User: The target is a hemerythrin domain-containing protein from an unclassified Brevundimonas, possibly just one domain of it. The site is a mostly helical surface, and the binder is a 74-residue minibinder.

Target sequence: MLDIHELRRQHRLIMIHATGLRGLGDMIKTRHDAEEARAAIKGIHRMLIEHLTLEDDHLYPALLAGPDSEVAAMAADCSEEMGGIRGAWVAYHDQWTAAAIAADPTRFSAATAGVIGALALRVERENTELYPAFEALARAPITARRAVG

Starting binder: QVLSERFLRAFMKELMEEFLAALRSGRAGKSSPFEIEIAEEVVRLYAGSDPKTRRKARRFLRKVRRRIRRARRR

The two are predicted to dock like this:
Amino acid sequence: MLDIHELRRQHRLIMIHATGLRGLGDMIKTRHDAEEARAAIKGIHRMLIEHLTLEDDHLYPALLAGPDSEVAAMAADCSEEMGGIRGAWVAYHDQWTAAAIAADPTRFSAATAGVIGALALRVERENTELYPAFEALARAPITARRAVG
Amino acid sequence: QVLSERFLRAFMKELMEEFLAALRSGRAGKSSPFEIEIAEEVVRLYAGSDPKTRRKARRFLRKVRRRIRRARRR
């Protein structure tokens, strides 16, 4: 069974590192600074891809195929609005090597703000809307689930 | 991985700028619970750091809590 407590914990860790990365993006003066930012990107990448894989492959399909049509509609809307963050992150991760960061810190800062902003929006919507909806379905009485069905 | 004092400064600066941005847009109270949660986790992540850095993280958490209390009284 999908563990929402673990997904929320992953959100906290991802957003701590993302927030720090965003701050580092405005503090690039040397190649060493760029290397520190790149190390942060690589650390986030491992956590984020694993997290998004759990959500995209298990959470969203379960909500979309679930018994509550209003929850399924909400999940579809969230997927449409916030879909593509995985691809956007991967493109960002692949583009911004330490050398690339050092060569154009201003473009790096802007790109970082964009991808971290999109991620924060998805995290917020999941924390406040999707995760509570999933938890509510898990608590529904069996007779109520069957009646919907 | 990246638990340096410089990283902590970057995190603290950025989180405070998010508070300022929320104030300018009229969203001041909407991000409060999650910001506390991540500031609390930062204190735990820095528990193994030198005493000066640990103190800095704990002072920051108190600052975040104070700002949220003020936003709730608006």
């Amino acid at each position: 069974m999908l563990d929402i407590h673990e997904l929320r914990r992953q959100h906290r860790l991802i957003m701590i590192h993302a927030t720090g990365l965003r701050g580092l993006g405005d503090m690039i003066k040397t190649r060493h600074d760029a290397e520190e930012a790149r190390a942060a990107i690589k650390g986030i990448h491992r956590m984020l891809i694993e997290h998004l894989t759990l959500e995209d492959d298990h959470l969203y399909p379960a909500l979309l195929a679930g018994p509550d049509s209003e929850v399924a509609a909400m999940a579809a809307d969230c997927s449409e609005e916030m879909g593509g963050i995985r691809g956007a992150w991967v493109a960002y991760h692949d583009q911004w090597t330490a050398a690339a960061i050092a060569a154009d810190p201003t473009r790096f800062s802007a790109a970082t703000a964009g991808v971290i902003g999109a991620l924060a929006l998805r995290v917020e919507r999941e924390n406040t809307e999707l995760y509570p909806a999933f938890e509510a379905l898990a608590r529904a009485p069996i007779t109520a689930r069957r009646a919907v069905g | 991985q990246v638990l340096s004092e410089r990283f902590l400064r970057a995190f603290m600066k950025e989180l405070m700028e998010e508070f300022l941005a929320a104030l300018r847009s009229g969203r001041a109270g909407k991000s409060s619970p999650f910001e506390i949660e991540i500031a609390e986790e930062v204190v735990r992540l820095y528990a193994g750091s030198d005493p000066k850095t640990r103190r800095k993280a704990r002072r920051f958490l108190r600052k975040v809590r104070r700002r949220i209390r003020r936003a709730r009284r608006r």

How do they meet?

Expert: The structures here are modeled, so every effect on binding is a prediction, not a measurement. On binder helix 1, F7, A10 and F11 lie along the target helix from I16 to L24, while binder R6 reaches target D33 and E36. Binder helix 2 mainly covers target R12, L13, M15 and I16. This is the initial working design.

User: What do the binder edits R6W and E14S do?

Expert: R6 forms salt bridges with target D33 and E36 and a hydrogen bond to the M27 backbone. Binder E14 rests against target T19 and R22, near D26. The design underperforms in silico and is dropped. W6 lies against target L24, M27, D33 and E36, and S14 hydrogen-bonds to the target's T19 backbone, but these contacts may not repay the lost salt bridges.

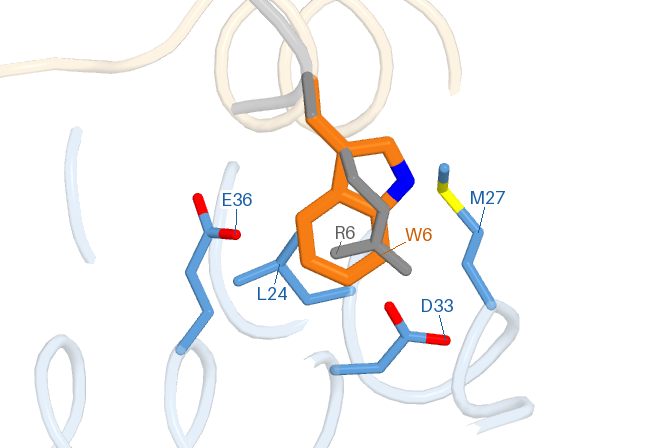
R6W is shown with the old side chain gray, the new one orange, and target L24, M27, D33 and E36 blue. Only one of the repeated predictions is pictured each time, with dashes for its possible hydrogen bonds; the description keeps to bonds found in a majority of the models.

User: What about F11Y, E41M and V42S?

Expert: All three original residues touch target I16, with F11 also meeting target T19 and E41 target L13. Predicted affinity decreases sharply. No reliable binding arrangement emerges, possibly because two new hydroxyls suit the nonpolar surroundings of I16 poorly.

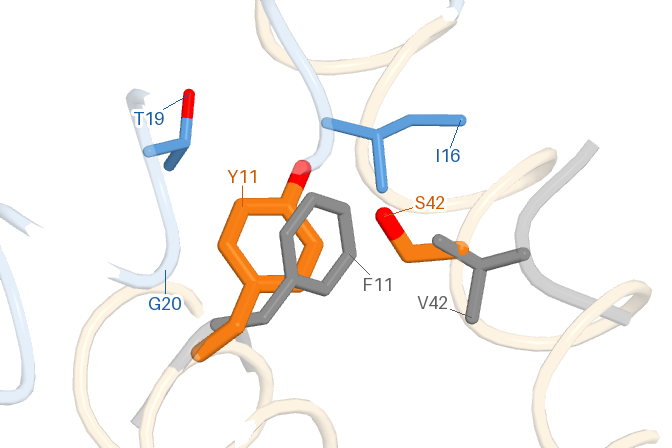
F11Y and V42S appear with target I16, T19 and G20.

User: And V2Y, F11D and E14F?

Expert: Loop residue V2 has no lasting contact, while F11 and E14 share target T19. This combination is expected to hurt badly. The binder's placement becomes uncertain; burying a charged aspartate where a phenyl ring sat is a plausible cost.

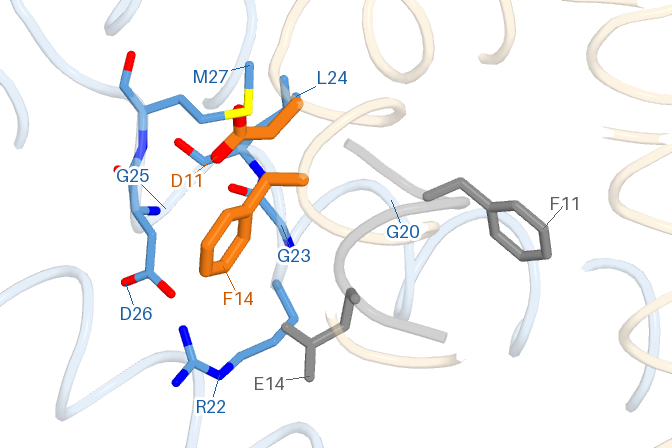
E14F and F11D are overlaid on the earlier pose, with target G20, R22, G23 and D26.

User: How do R6D, F7M and E14I fare?

Expert: R6 pairs with the target's acids, F7 covers target H17, G20 and L24, and E14 adjoins target R22. The design underperforms heavily in silico, leaving no trustworthy contacts to inspect. Aspartate would probably be repelled by target D33 and E36, though the other edits may contribute.

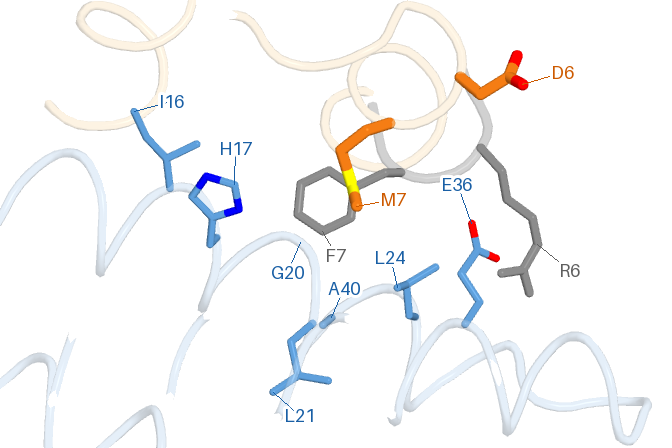
F7M and R6D are drawn with target H17, G20, L24 and E36.

User: What happens with E14D and V42Y?

Expert: E14 leans on target T19 and R22, and V42, in helix 2, on target I16. Predicted affinity falls steeply, and the complex is poorly defined. Aspartate keeps a negative charge near target D26, while tyrosine may be too bulky for valine's place.

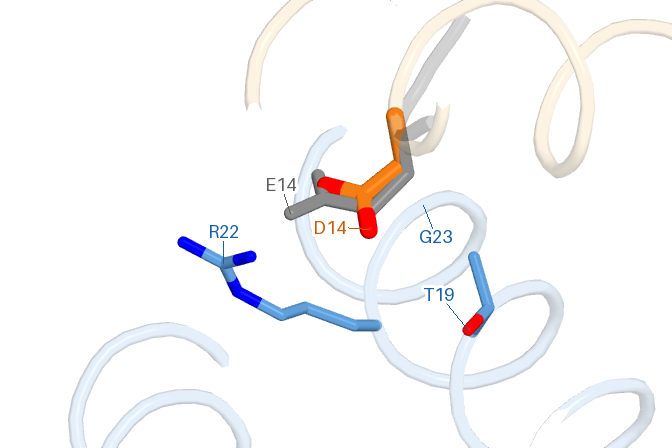
E14D is shown with target T19, R22 and G23.

User: And F7I, A10R and E37G?

Expert: F7 lies over target G20, A10 sits against target G23 and L24, and E37 grazes target R12. These edits are expected to hurt greatly. No dependable pose results. Target glycines let a helix approach closely, so a long arginine may not fit where alanine did.

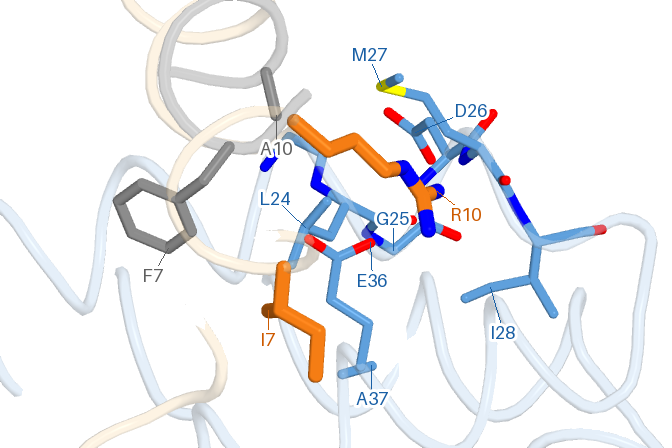
F7I and A10R are laid onto the earlier pose, with target G23, L24, M27 and E36.

User: What do E14K, L15H and I38V do?

Expert: E14 holds a negative charge near target D26, L15 brushes target T19, and I38 contacts target R12 and I16. Predicted affinity increases, and all three edits enter the working design.

K14 forms a salt bridge with target D26 and lies along target T19, R22 and G23. H15 and V38 keep their predecessors' contacts. Binder E18 gains a salt bridge to target R22, although R6 loses its hydrogen bond to the target backbone. Turning repulsion from D26 into attraction likely outweighs placing lysine near positive R22, but the edits are not tested separately.

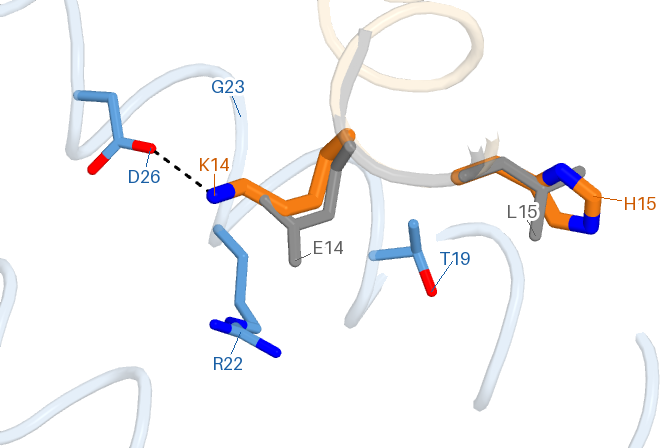
E14K and L15H appear with target T19, R22, G23 and D26.

User: What about L3Y and K14Y?

Expert: Loop residue L3 skims target H17, and K14 pairs with target D26. The design underperforms the working design by a wide margin in silico. Y3 gains a hydrogen bond to H17, and Y14 still touches target T19 and R22, but the salt bridge is gone. That suggests the charge at binder position 14 matters.

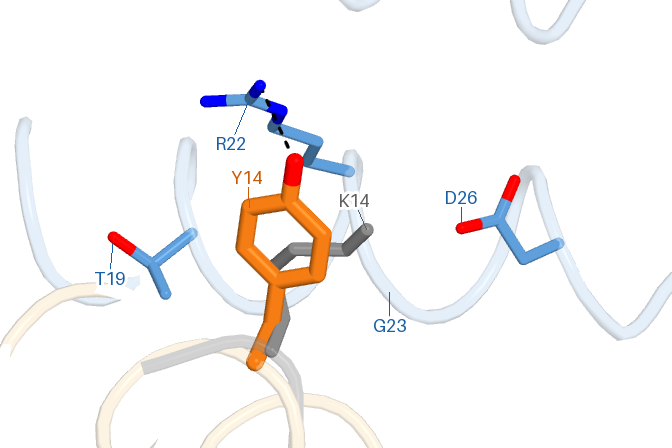
K14Y is drawn with target T19, R22, G23 and D26.

User: And E37K with L45W?

Expert: In the working design, E37 rests on target R12, and L45 on target L13 and I16. There is a large decrease in predicted affinity, with no settled binding mode. Lysine may repel R12, and tryptophan may crowd the patch that leucine covers.

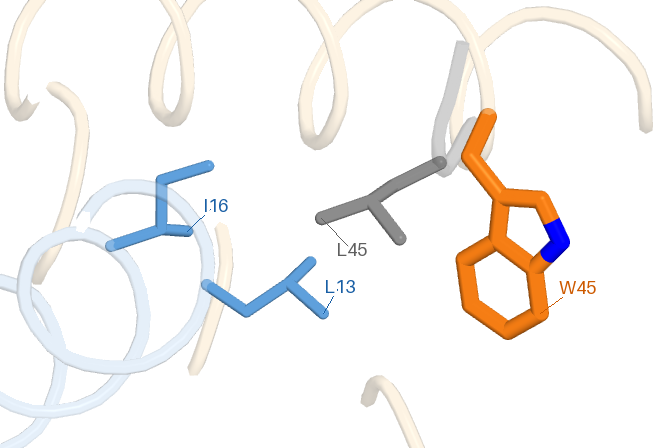
L45W is superimposed on the earlier pose, with target L13 and I16.

User: How do F7L, H15N and E41P fare?

Expert: F7 spans target H17, G20 and L24, and H15 grazes target T19. E41 now has a salt bridge to target R12. The set is expected to hurt severely, and the binder cannot be placed reliably. Proline removes that charge and probably distorts helix 2, while leucine lacks phenylalanine's flat face.

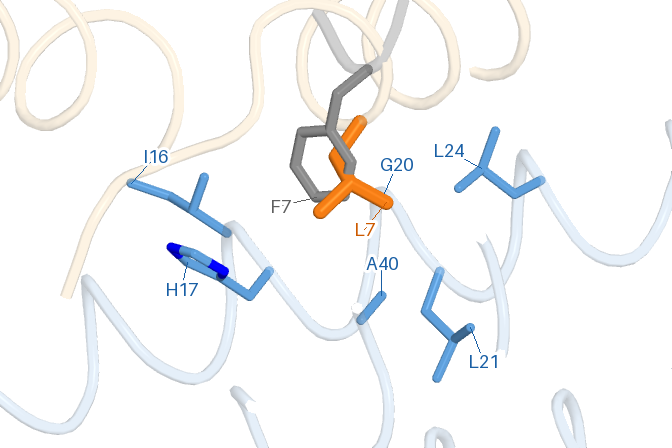
F7L is shown with target H17, G20, L21 and L24.

User: What happens with K30R, V42A and R44K?

Expert: In helix 2, K30 lightly touches target E124 and T128, V42 meets target I16, and R44 is near target R12. Predicted affinity is essentially unchanged, so the working design stays. R30 and K44 make no persistent contact, and A42 only brushes I16. Valine's full bulk therefore seems dispensable here.

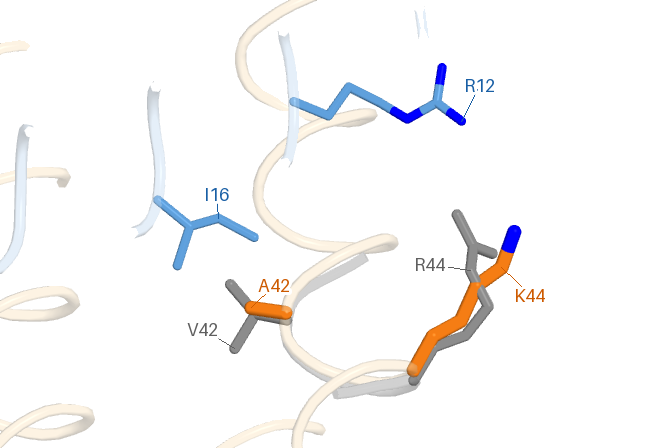
V42A and R44K appear with target R12 and I16.

User: And K30Y with V42M?

Expert: K30 again starts at the edge of target E124 and T128, and V42 against target I16. This design strongly underperforms in silico, and its pose is uncertain. Binder position 42 may accept shrinking more readily than growth, though the new tyrosine could also be responsible.

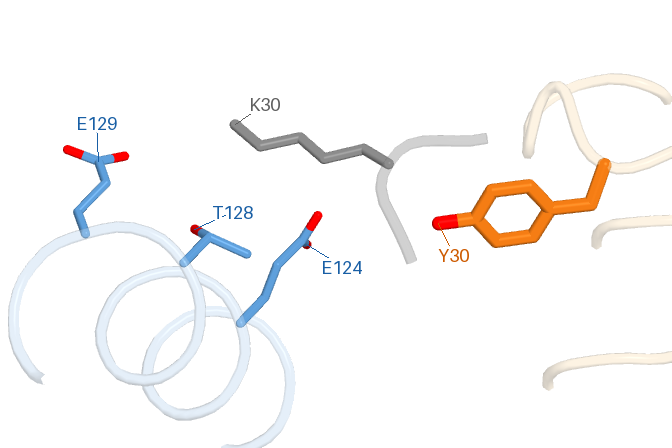
K30Y is overlaid on the earlier pose, with target E124, T128 and E129.

User: What do V38F and R44W do?

Expert: V38 nestles against target R12 and I16, while R44 sits near that same arginine. Predicted affinity decreases markedly. No credible complex emerges; the two large rings might hold helix 2 away from the target.

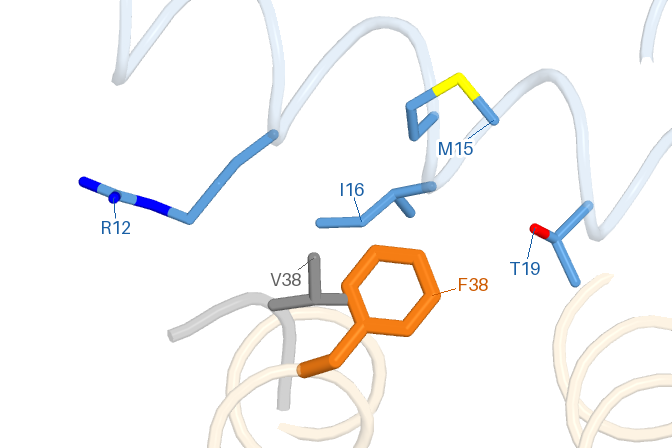
V38F is drawn with target R12, M15, I16 and T19.

User: What about A10G and H15G?

Expert: A10 sets its methyl group against target G23 and L24, and H15 skims target T19. The pair is expected to hurt substantially. Binder G10 only grazes target G23 and M27, and G15 stays marginal. Binder K14 also loses its packing against target T19. Lost contact and a helix loosened by two glycines are both likely costs.

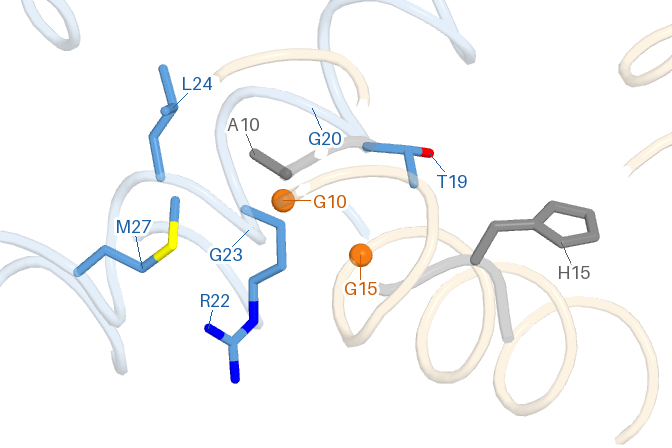
A10G and H15G are shown with target T19, G23, L24 and M27.

User: And R27V, S31Y and E41D?

Expert: R27 forms a salt bridge with target E124, which binder S31 just reaches, and E41 pairs with target R12. Predicted affinity drops a long way, with no clear pose. Valine cannot keep the first bridge, and aspartate may be too short for the second.

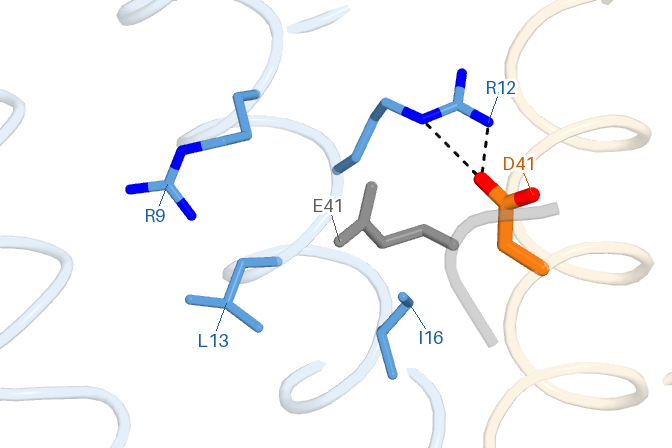
E41D appears with target R9, R12, L13 and I16.

User: How do R6F, F7M and E41Y fare?

Expert: R6 bridges to target D33 and E36, F7 covers target G20, and E41 bridges to target R12. In silico, the design underperforms severely. Its contacts are unresolved, but removing charge pairs at both ends of the interface is a plausible cause.

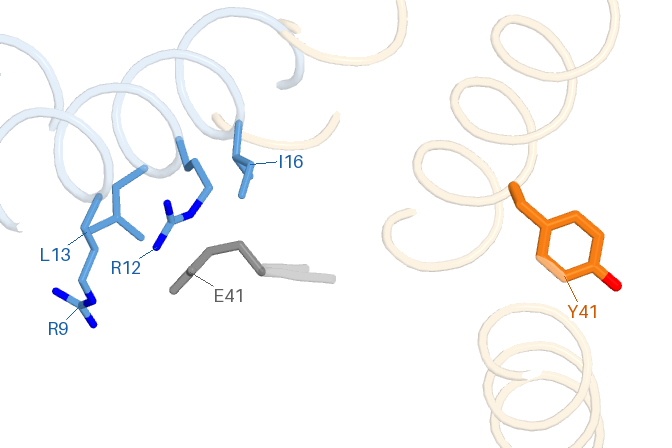
E41Y is laid onto the earlier pose, with target R9, R12, L13 and I16.

User: What happens with R6P and V38A?

Expert: R6 touches target M27 alongside its salt bridges, and V38 contacts target R12 and I16. Together the edits are expected to hurt greatly, and the binder's position is left in doubt. Proline forfeits the bridges, while alanine may leave a gap over I16.

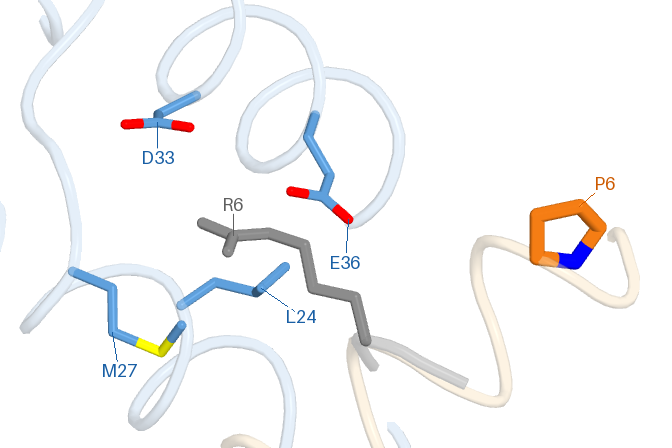
R6P is superimposed on the earlier pose, with target L24, M27, D33 and E36.

User: And S4T with E35F?

Expert: Loop residue S4 now only brushes target E36, and binder E35, in helix 2, has no stable contact. This design outperforms the working design in silico, and both edits are kept. T4 still just grazes E36, and F35 makes no lasting contact, so their own contacts do not explain the gain. Elsewhere, binder V2 meets target A39, S31 hydrogen-bonds to target E124, and R6 regains its bond to the target's M27 backbone.

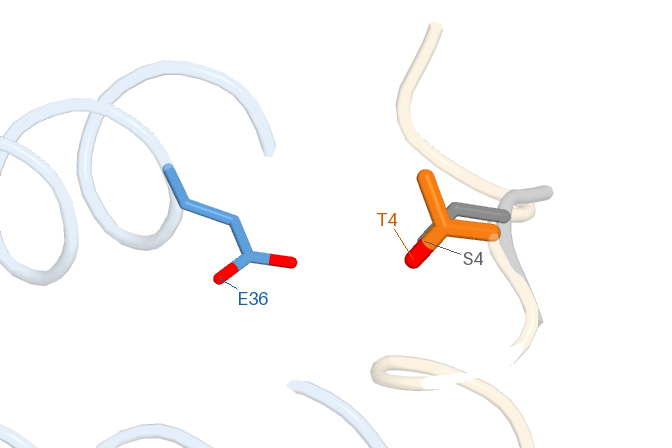
S4T is shown with target E36.

User: Which design is best overall?

Expert: The one carrying S4T, E14K, L15H, E35F and I38V. It outperforms the start in silico, and its interface is modeled with confidence.

Final binder: QVLTERFLRAFMKKHMEEFLAALRSGRAGKSSPFFIEVAEEVVRLYAGSDPKTRRKARRFLRKVRRRIRRARRR

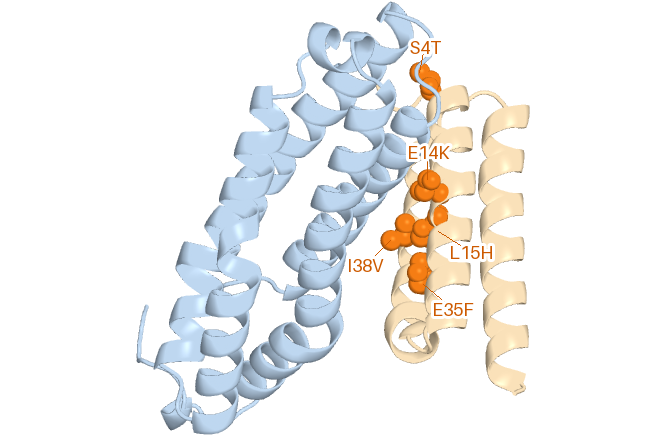
The whole final complex shows the target in pale blue, the binder in pale orange, and side chains that differ from the start as orange spheres.

User: What does this target want from a binder?

Expert: The predictions favor a snug nonpolar center bordered by complementary charges, although grouped edits make each position's role an inference. On helix 1, that means flat F7 over target H17, G20 and L24, small A10 against target G23 and L24, and nonpolar F11 on target I16 and T19. On helix 2, modestly sized V38, V42 and L45 surround target I16. Binder F34, never varied, covers target M15 and V123.

Around that center, they favor long charged side chains: R6 for target D33 and E36, K14 for target D26, and E41 for target R12. Binder E18 and R27 add bridges to target R22 and E124, respectively.

The predictions argue against removing the charge pairs, putting polar groups at binder position 11, enlarging positions 10, 38, 42 or 45, and introducing glycine or proline into the contacting helices.